# Mutations in an antibody Fv designed against a RidA family protein

The target is a RidA family protein from the Burkholderia cepacia complex.

Target sequence: MGYARGKRVGNHVFIAGCVASDGSAEVIGSNAYDQTRFIIDKIERYLNELGAELDDVVSTTTHLTGFDHFDGYCRAFSERFGEIRPVNTTVAVASLVDPGHFVEITAIAIVDD

Starting Fv, numbered sequentially along each chain: VH: EVKLEESGGGLVQPGGSMKLSCAASGFKNGRAPFDWVRQSPEKGLEWVAEIFYFDFYIAIHYAESVKGRFTVSRDDSKSSVYLQMNSLRAEDTGIYYCSGNFEKYWGQGTLVTVSA VL: QVVLTQSPGIMSASPGEKVTITCSASSSALFMYWFQQKPGTSPKLWIYSGITLASGVPARFRGSGSGTSYSLTISRMEAEDAATYYCQQQEEESTTFGGGTKLEIK

Structure prediction before any mutation:
Amino acid sequence: MGYARGKRVGNHVFIAGCVASDGSAEVIGSNAYDQTRFIIDKIERYLNELGAELDDVVSTTTHLTGFDHFDGYCRAFSERFGEIRPVNTTVAVASLVDPGHFVEITAIAIVDD
Amino acid sequence: EVKLEESGGGLVQPGGSMKLSCAASGFKNGRAPFDWVRQSPEKGLEWVAEIFYFDFYIAIHYAESVKGRFTVSRDDSKSSVYLQMNSLRAEDTGIYYCSGNFEKYWGQGTLVTVSA
Amino acid sequence: QVVLTQSPGIMSASPGEKVTITCSASSSALFMYWFQQKPGTSPKLWIYSGITLASGVPARFRGSGSGTSYSLTISRMEAEDAATYYCQQQEEESTTFGGGTKLEIK
């Protein structure tokens, strides 16, 4: 609980980078597809708590721990964002905090009135 | 609204080839994901192949039962998806559905019968 | 490759009865999808992400479960609910369907 998971400033909603964790020490999902599905559901919950919906997401940034995770990540991302089509940056990074996490996603949403 | 219409099914001999087409309309996204799913009395619903974009990447995946024999493709200028089926076997017999957005939308299906 | 086993294969229910259809996965799954199919028609997405009803699906339907065991429940059977129901699991590079459960009205 050391930092804000989401913050709303006016109609702009910022979601901190999410990994497949439910607050326990355990990594949720054994592959990038399962981890990405969990992460997007987690982002959606934080958005809903701040009065936004997944459809309001305009930008995402994804960190993978290697491109061998790319296909699983892309499939899960496309299932949830394929119609929404946020702008996206996807890069490979040397590591995430826990070596069992393959994917981290940060999101920005804009809510119109 | 969203419509998917399959065509090209019919009777074919084992070892033969056939090409299915799917006309897609009404999608918000001109680069929507598509897949082929088939249905038979013996196996029920069986996913066959998918094709989708992620940025500049094109992902194409096949069920193990059809790898090397089937090829999925798309022509976005014609809003069409295709399934080229080669080396057909009796177990490939079934109704072939075109679906969009990961099985959210379905066509009516086209019957493929592989029989001597 | 995951195998999905649906139970029962066929069942009947009277109007107003509670109906439960189960789907067992050969390995743990985080999410389960459900499809409804009536004779002579294509399948329809019915429940996605294990809990969310697709547009137009009556509120009497409910998805539940976790791990290797998932269920579709109808709180009160109606004649229009007679159909075949399929579970589905999405994976990294593939999709798997269950064998189906045919639900008939008595």

All structures and binding effects described here come from computation, not experiment.

## VL F31Q

VL F31Q is expected to reduce affinity greatly relative to the starting design. In CDR-L1, Phe31 rests against Arg37 on a target helix, whereas the Gln31 mutant cannot be placed reliably on the target. An aromatic ring offers arginine a broad, flat surface, which a flexible amide probably cannot replace. The starting design remains the running best.

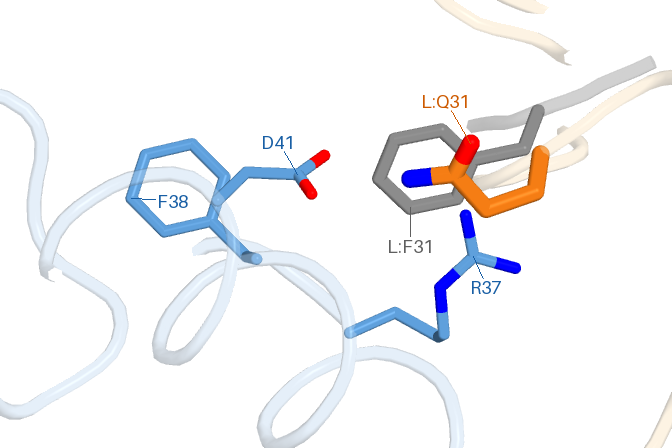
VL F31Q, overlaid on the earlier design's pose near target Arg37, Phe38 and Asp41, with the old side chain in gray, the new one in orange and target residues in blue. Each close-up shows one of several predicted models, with close polar atoms joined by dashes; the text follows the consensus of the predictions, so the two can differ.

## VH Y57F

With VH Y57F, predicted binding is much weaker. Tyr57 in CDR-H2 lies against target Phe70 and forms a hydrogen bond to target Asp71. Phenylalanine keeps the ring but lacks the hydroxyl, and the model finds no dependable binding mode for it. This suggests that the bond to Asp71 matters, and Tyr57 stays.

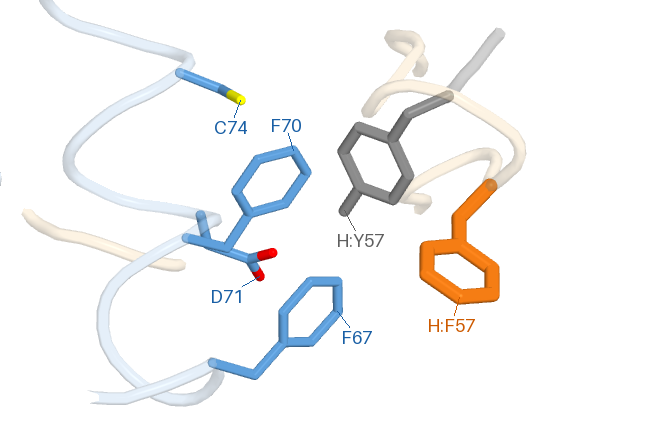
VH Y57F beside target Phe67, Phe70, Asp71 and Cys74.

## VH Y53N and VH K104L

The modelled interface deteriorates sharply when VH Y53N and VH K104L are combined. Tyr53 in CDR-H2 only grazes target Ser78, and Lys104 in CDR-H3 has just marginal contact with target Glu83. Such light contacts do not explain why the mutant's position on the target becomes uncertain. Loss of a positive charge near Glu83 or a change in loop shape could contribute, but the two mutations cannot be separated. Neither is kept.

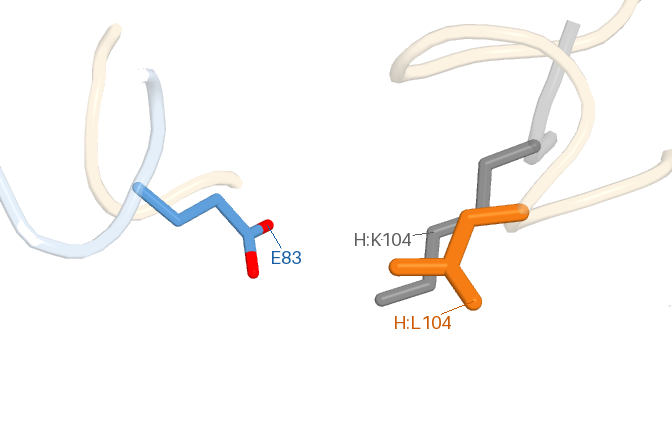
VH K104L beside target Glu83.

## VH F102Y and VL Q90M

The mutant carrying VH F102Y and VL Q90M is far less likely to bind, by the model. In the running best, Phe102 in CDR-H3 sits against target Ser78 and Glu79, while Gln90 in CDR-L3 contacts target Tyr33 and hydrogen-bonds to target Arg75. Tyrosine adds a hydroxyl to a packed ring, and methionine removes a polar amide. Either could account for the lack of a well-defined complex, and both are dropped.

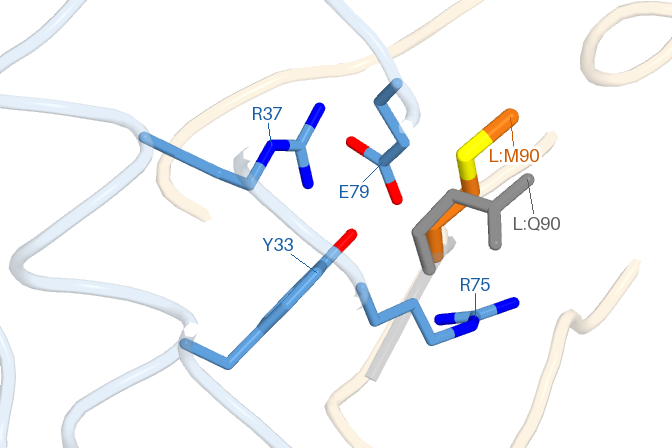
VL Q90M among target Tyr33, Arg37, Arg75 and Glu79.

## VH F52N

VH F52N is expected to enhance affinity. Phe52 in CDR-H2 covers target Cys74, Arg75 and Ser78, while the smaller Asn52 only brushes Arg75.

Other contacts shift as well. VH Phe54 leaves target Phe70, Tyr73 and Phe77 and settles against Arg75, and VH Tyr105 gains packing and a hydrogen bond with target Glu83. The benefit may therefore come from removing bulk, which lets the loops seat differently on the helical surface. This mutant becomes the running best.

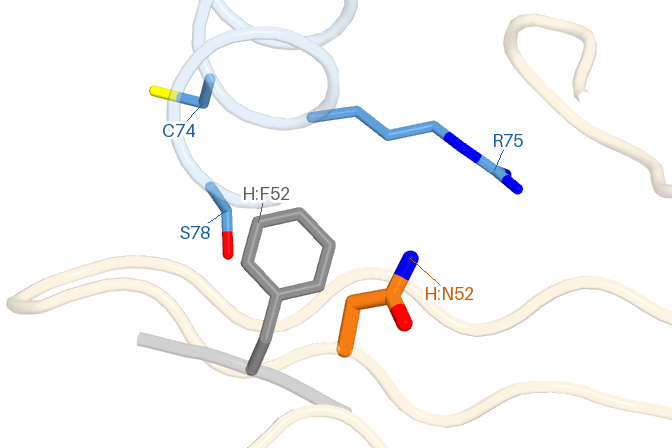
VH F52N beside target Cys74, Arg75 and Ser78.

## VH Y57F in the Asn52 background

Introduced into the new running best, VH Y57F makes the modelled interaction much weaker. Here Tyr57 both leans on target Asp71 and hydrogen-bonds to it, and the Phe57 mutant again lacks a reliable placement. The same result in two backgrounds supports the inference that this carboxylate needs the hydroxyl as a partner. Tyr57 is retained.

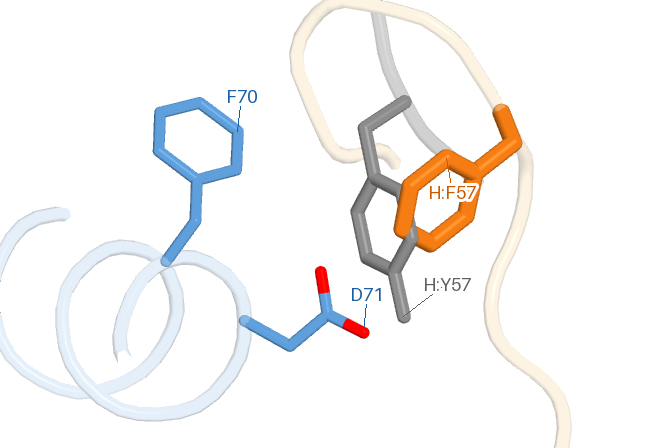
VH Y57F beside target Phe70 and Asp71.

## VH F102Y

On its own, VH F102Y is expected to reduce affinity substantially. Phe102 now nestles against target Arg75, Ser78 and Glu79, but with Tyr102 the model cannot settle on a complex. Although these neighbours are polar, the ring probably packs on their carbon atoms, in a space that accommodates an extra hydroxyl poorly.

The mutation is discarded. It could also be enough to explain the earlier double mutant, so the effect of VL Q90M remains unknown.

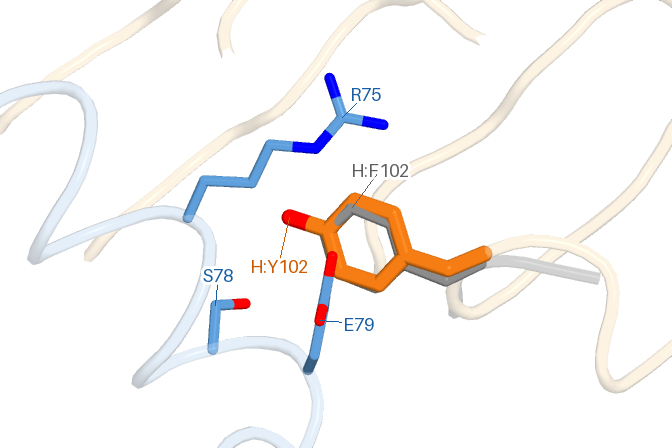
VH F102Y beside target Arg75, Ser78 and Glu79.

## VH Y57K

Predicted binding is far weaker with VH Y57K. Lysine could in principle replace the hydrogen bond between Tyr57 and target Asp71 with a salt bridge, yet no credible bound arrangement emerges. The site appears to need a polar group held in place by a rigid ring, which a flexible, charged chain does not supply. The running best is unchanged.

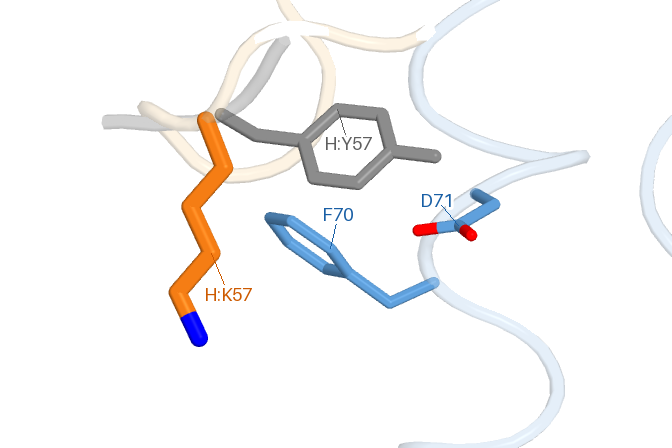
VH Y57K, overlaid on the earlier design's pose near target Phe70 and Asp71.

## VH Y57G and VH Y105H

Together, VH Y57G and VH Y105H make the Fv much less likely to bind, by the model. Both tyrosines pack against and hydrogen-bond to acidic target residues, Tyr57 with Asp71 and Tyr105 in CDR-H3 with Glu83. Glycine removes the side chain altogether, and histidine has a shorter reach than tyrosine. The resulting complex is poorly defined, and the loss cannot be assigned to either mutation alone. Both tyrosines stay.

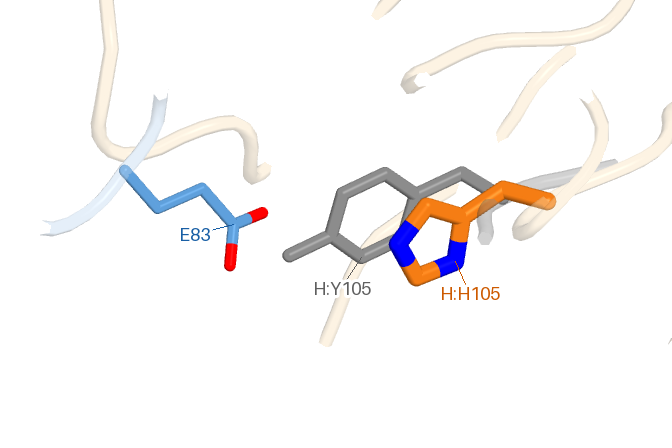
VH Y105H beside target Glu83.

## VH F102V

VH F102V causes the modelled interface to deteriorate severely. Valine is hydrophobic but short and branched, so it probably cannot span target Arg75, Ser78 and Glu79 as Phe102 does, and the mutant has no trustworthy placement. Taken with the tyrosine result, this points to a close fit for an unsubstituted ring. Phe102 is kept.

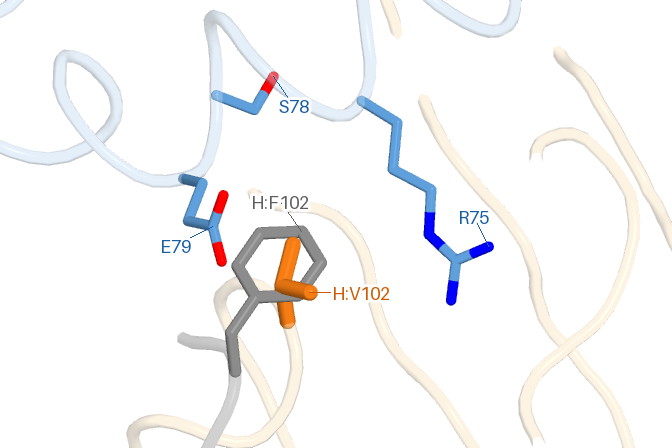
VH F102V beside target Arg75, Ser78 and Glu79.

## VL F31L

For VL F31L, the modelled interaction gets much weaker. Phe31 in the running best lies across target Arg37 and Asp41, whereas the Leu31 mutant's binding mode is uncertain. Neither polar glutamine nor nonpolar leucine substitutes for it, so a flat aromatic face seems more important than hydrophobicity alone. The mutation is not carried forward.

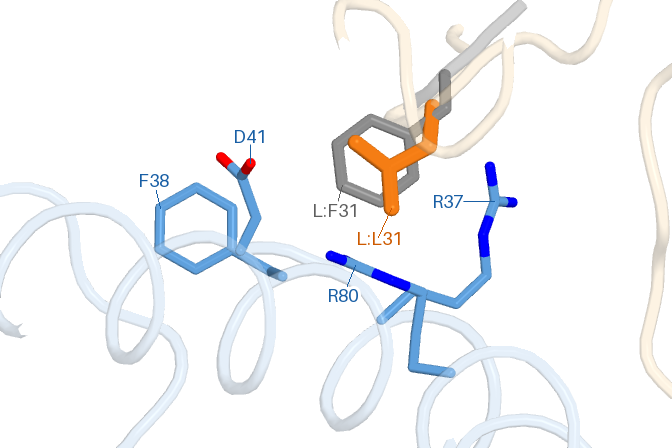
VL F31L among target Arg37, Phe38, Asp41 and Arg80.

## VL Q90R

Predicted binding is stronger with VL Q90R. Gln90 forms a hydrogen bond to target Arg75 and a backbone hydrogen bond with target Arg37. Arg90 gives up the Arg75 bond but keeps the backbone one, packs against target Tyr33 and forms a salt bridge with target Glu79. Elsewhere, VH Asn52 gains a hydrogen bond to target Ser78.

The long, positively charged side chain plausibly suits this site because it reaches an acidic partner despite the nearby target arginines. Arg90 joins Asn52 in the running best.

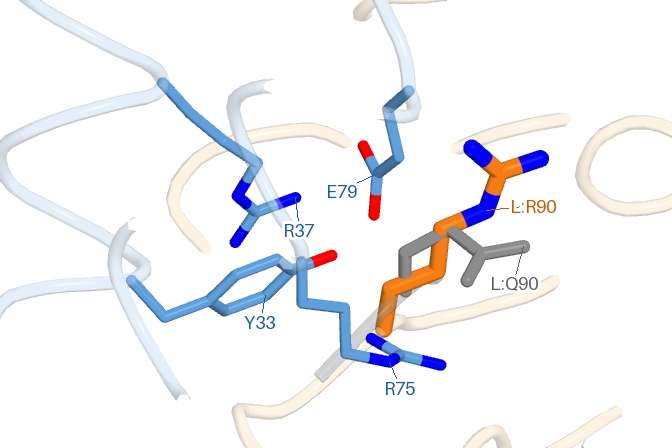
VL Q90R among target Tyr33, Arg37, Arg75 and Glu79.

## VH Y57H and VL R90D

Combining VH Y57H with VL R90D is expected to reduce affinity drastically. Tyr57 in this background contacts target Phe70 and hydrogen-bonds to target Asp71, which histidine may be too short to reach. Asp90 reverses the charge that pairs with target Glu79 and offers less surface to target Tyr33. The model gives no dependable structure for the complex, and either mutation could be responsible. Both are set aside.

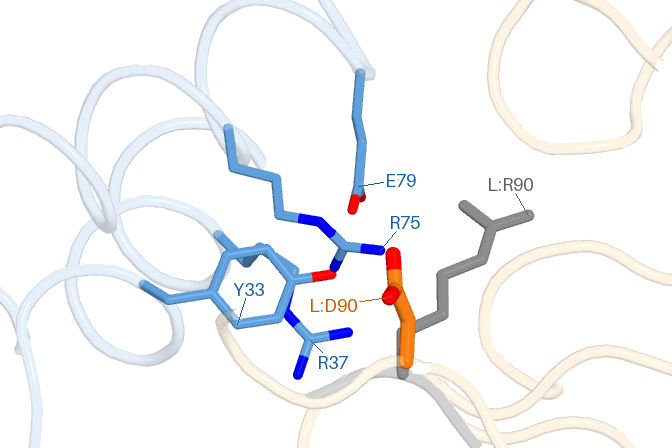
VL R90D, overlaid on the earlier design's pose near target Tyr33, Arg37, Arg75 and Glu79.

## VH Y105K

VH Y105K leaves the Fv far less likely to bind, by the model. Tyr105 hydrogen-bonds to target Glu83, and although lysine complements that residue's charge, the mutant cannot be positioned with confidence. As at VH position 57, an opposite charge does not replace tyrosine. The ring may hold the hydroxyl in place or support the shape of CDR-H3, and Tyr105 remains.

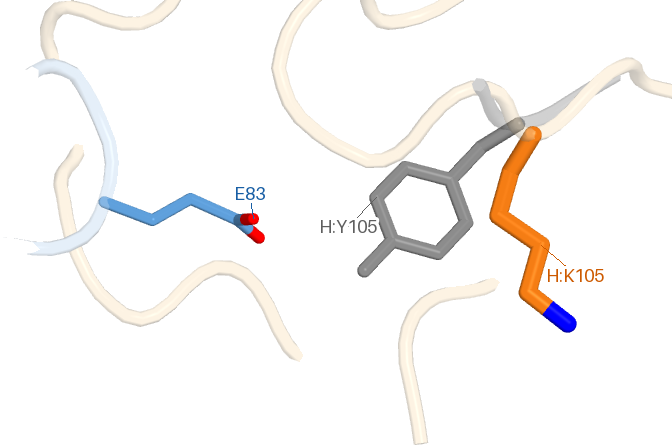
VH Y105K, overlaid on the earlier design's pose near target Glu83.

## VL E92P

The modelled interface improves with VL E92P. Glu92 in CDR-L3 touches target Asn31, Tyr33 and Gly72, whereas Pro92 retains only the Tyr33 contact, so the contacts alone do not explain the gain. Proline may stiffen the loop in a suitable shape, and it replaces a charged group that had no salt bridge with a compact nonpolar ring. The mutation enters the running best.

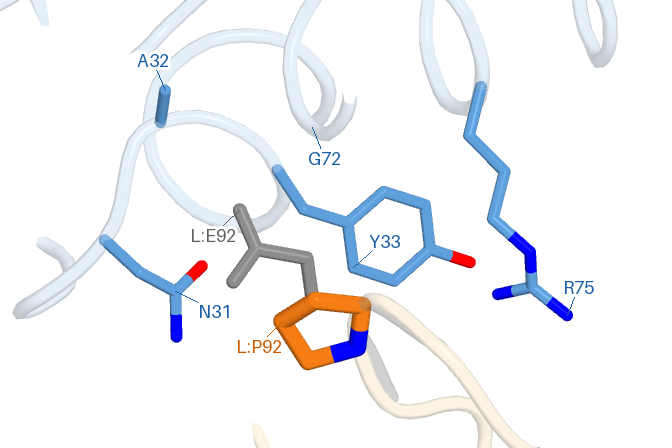
VL E92P among target Asn31, Ala32, Tyr33, Gly72 and Arg75.

## VH N29D

With VH N29D, the modelled interaction gets weaker. Asn29 in CDR-H1 rests against Arg85 in a target loop, and Asp29 turns this contact into a salt bridge. At the same time, VH Phe54 moves off target Asp71 and Arg75 and back onto Phe70, Tyr73 and Phe77, partly undoing the shift seen with VH F52N. The new charge pair may draw the Fv into a less favorable position. Asn29 is retained.

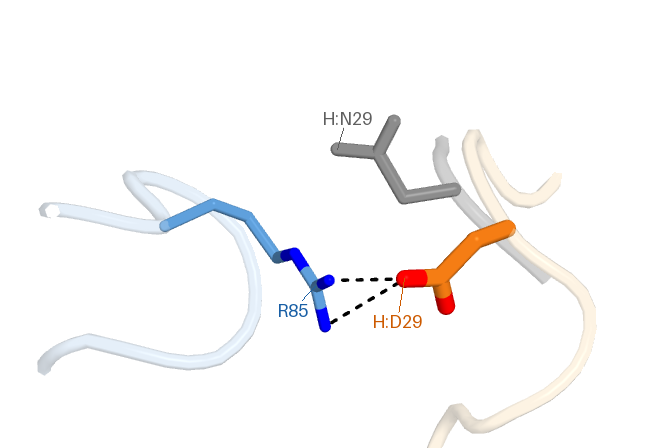
VH N29D beside target Arg85.

## VH F54Y and VL F31Y

The pair VH F54Y and VL F31Y is expected to enhance affinity. Tyr54 in CDR-H2 keeps the packing that Phe54 makes on target Asp71, Cys74 and Arg75. VL Tyr31 likewise preserves the contacts with target Arg37 and Asp41, and adds a hydrogen bond to Asp41.

That bond is a plausible source of the gain, and it fits the apparent need for an aromatic ring at VL position 31. Neither mutation is tested alone, however, so the credit belongs to the pair. Both are carried forward.

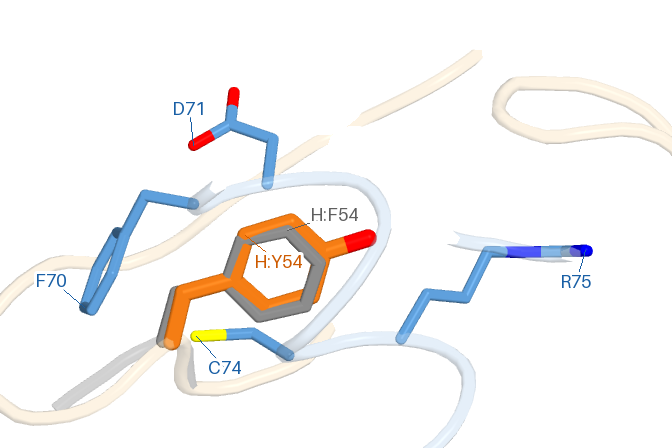
VH F54Y beside target Phe70, Asp71, Cys74 and Arg75.

## The final design

The best design overall carries VH F52N and F54Y with VL F31Y, Q90R and E92P. Its predicted binding is much stronger than that of the starting Fv, and its interface is modelled with confidence.

Final Fv: VH: EVKLEESGGGLVQPGGSMKLSCAASGFKNGRAPFDWVRQSPEKGLEWVAEINYYDFYIAIHYAESVKGRFTVSRDDSKSSVYLQMNSLRAEDTGIYYCSGNFEKYWGQGTLVTVSA VL: QVVLTQSPGIMSASPGEKVTITCSASSSALYMYWFQQKPGTSPKLWIYSGITLASGVPARFRGSGSGTSYSLTISRMEAEDAATYYCQQREPESTTFGGGTKLEIK

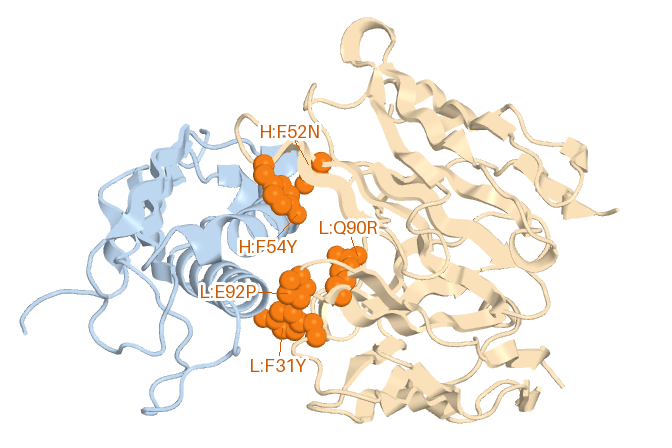
The final complex, with the target in pale blue, the Fv in pale orange and side chains that differ from the start as orange spheres.

## What the predictions favor against this target

The site is mainly helical and rich in charged residues, and the predictions favor covering it with aromatic side chains. Tyrosine suits positions where its hydroxyl meets a target carboxylate: VH Tyr57 with Asp71, VH Tyr105 with Glu83 and VL Tyr31 with Asp41. VH position 102 favors phenylalanine against target Arg75, Ser78 and Glu79, while an aromatic ring at VH position 54 covers Asp71, Cys74 and Arg75.

Among these rings, the model prefers a small polar asparagine at VH position 52 near target Ser78, arginine at VL position 90 to reach Glu79, and proline at VL position 92 against target Tyr33. The final interface also includes salt bridges from VH Glu50 to target Arg75 and from VH Lys104 to Glu83. VH Asn101, VL Tyr33 and VL Thr95 hydrogen-bond to target Glu83, Arg37 and Arg75, respectively, although none of these supporting positions is tested individually.

The predictions argue against removing the hydroxyl at VH position 57, replacing VH Phe102 with tyrosine or valine, and losing the ring at VL position 31. They also disfavor choosing residues by charge alone: lysine at VH position 57 or 105 and aspartate at VH position 29 each complement a target charge, yet all weaken predicted binding.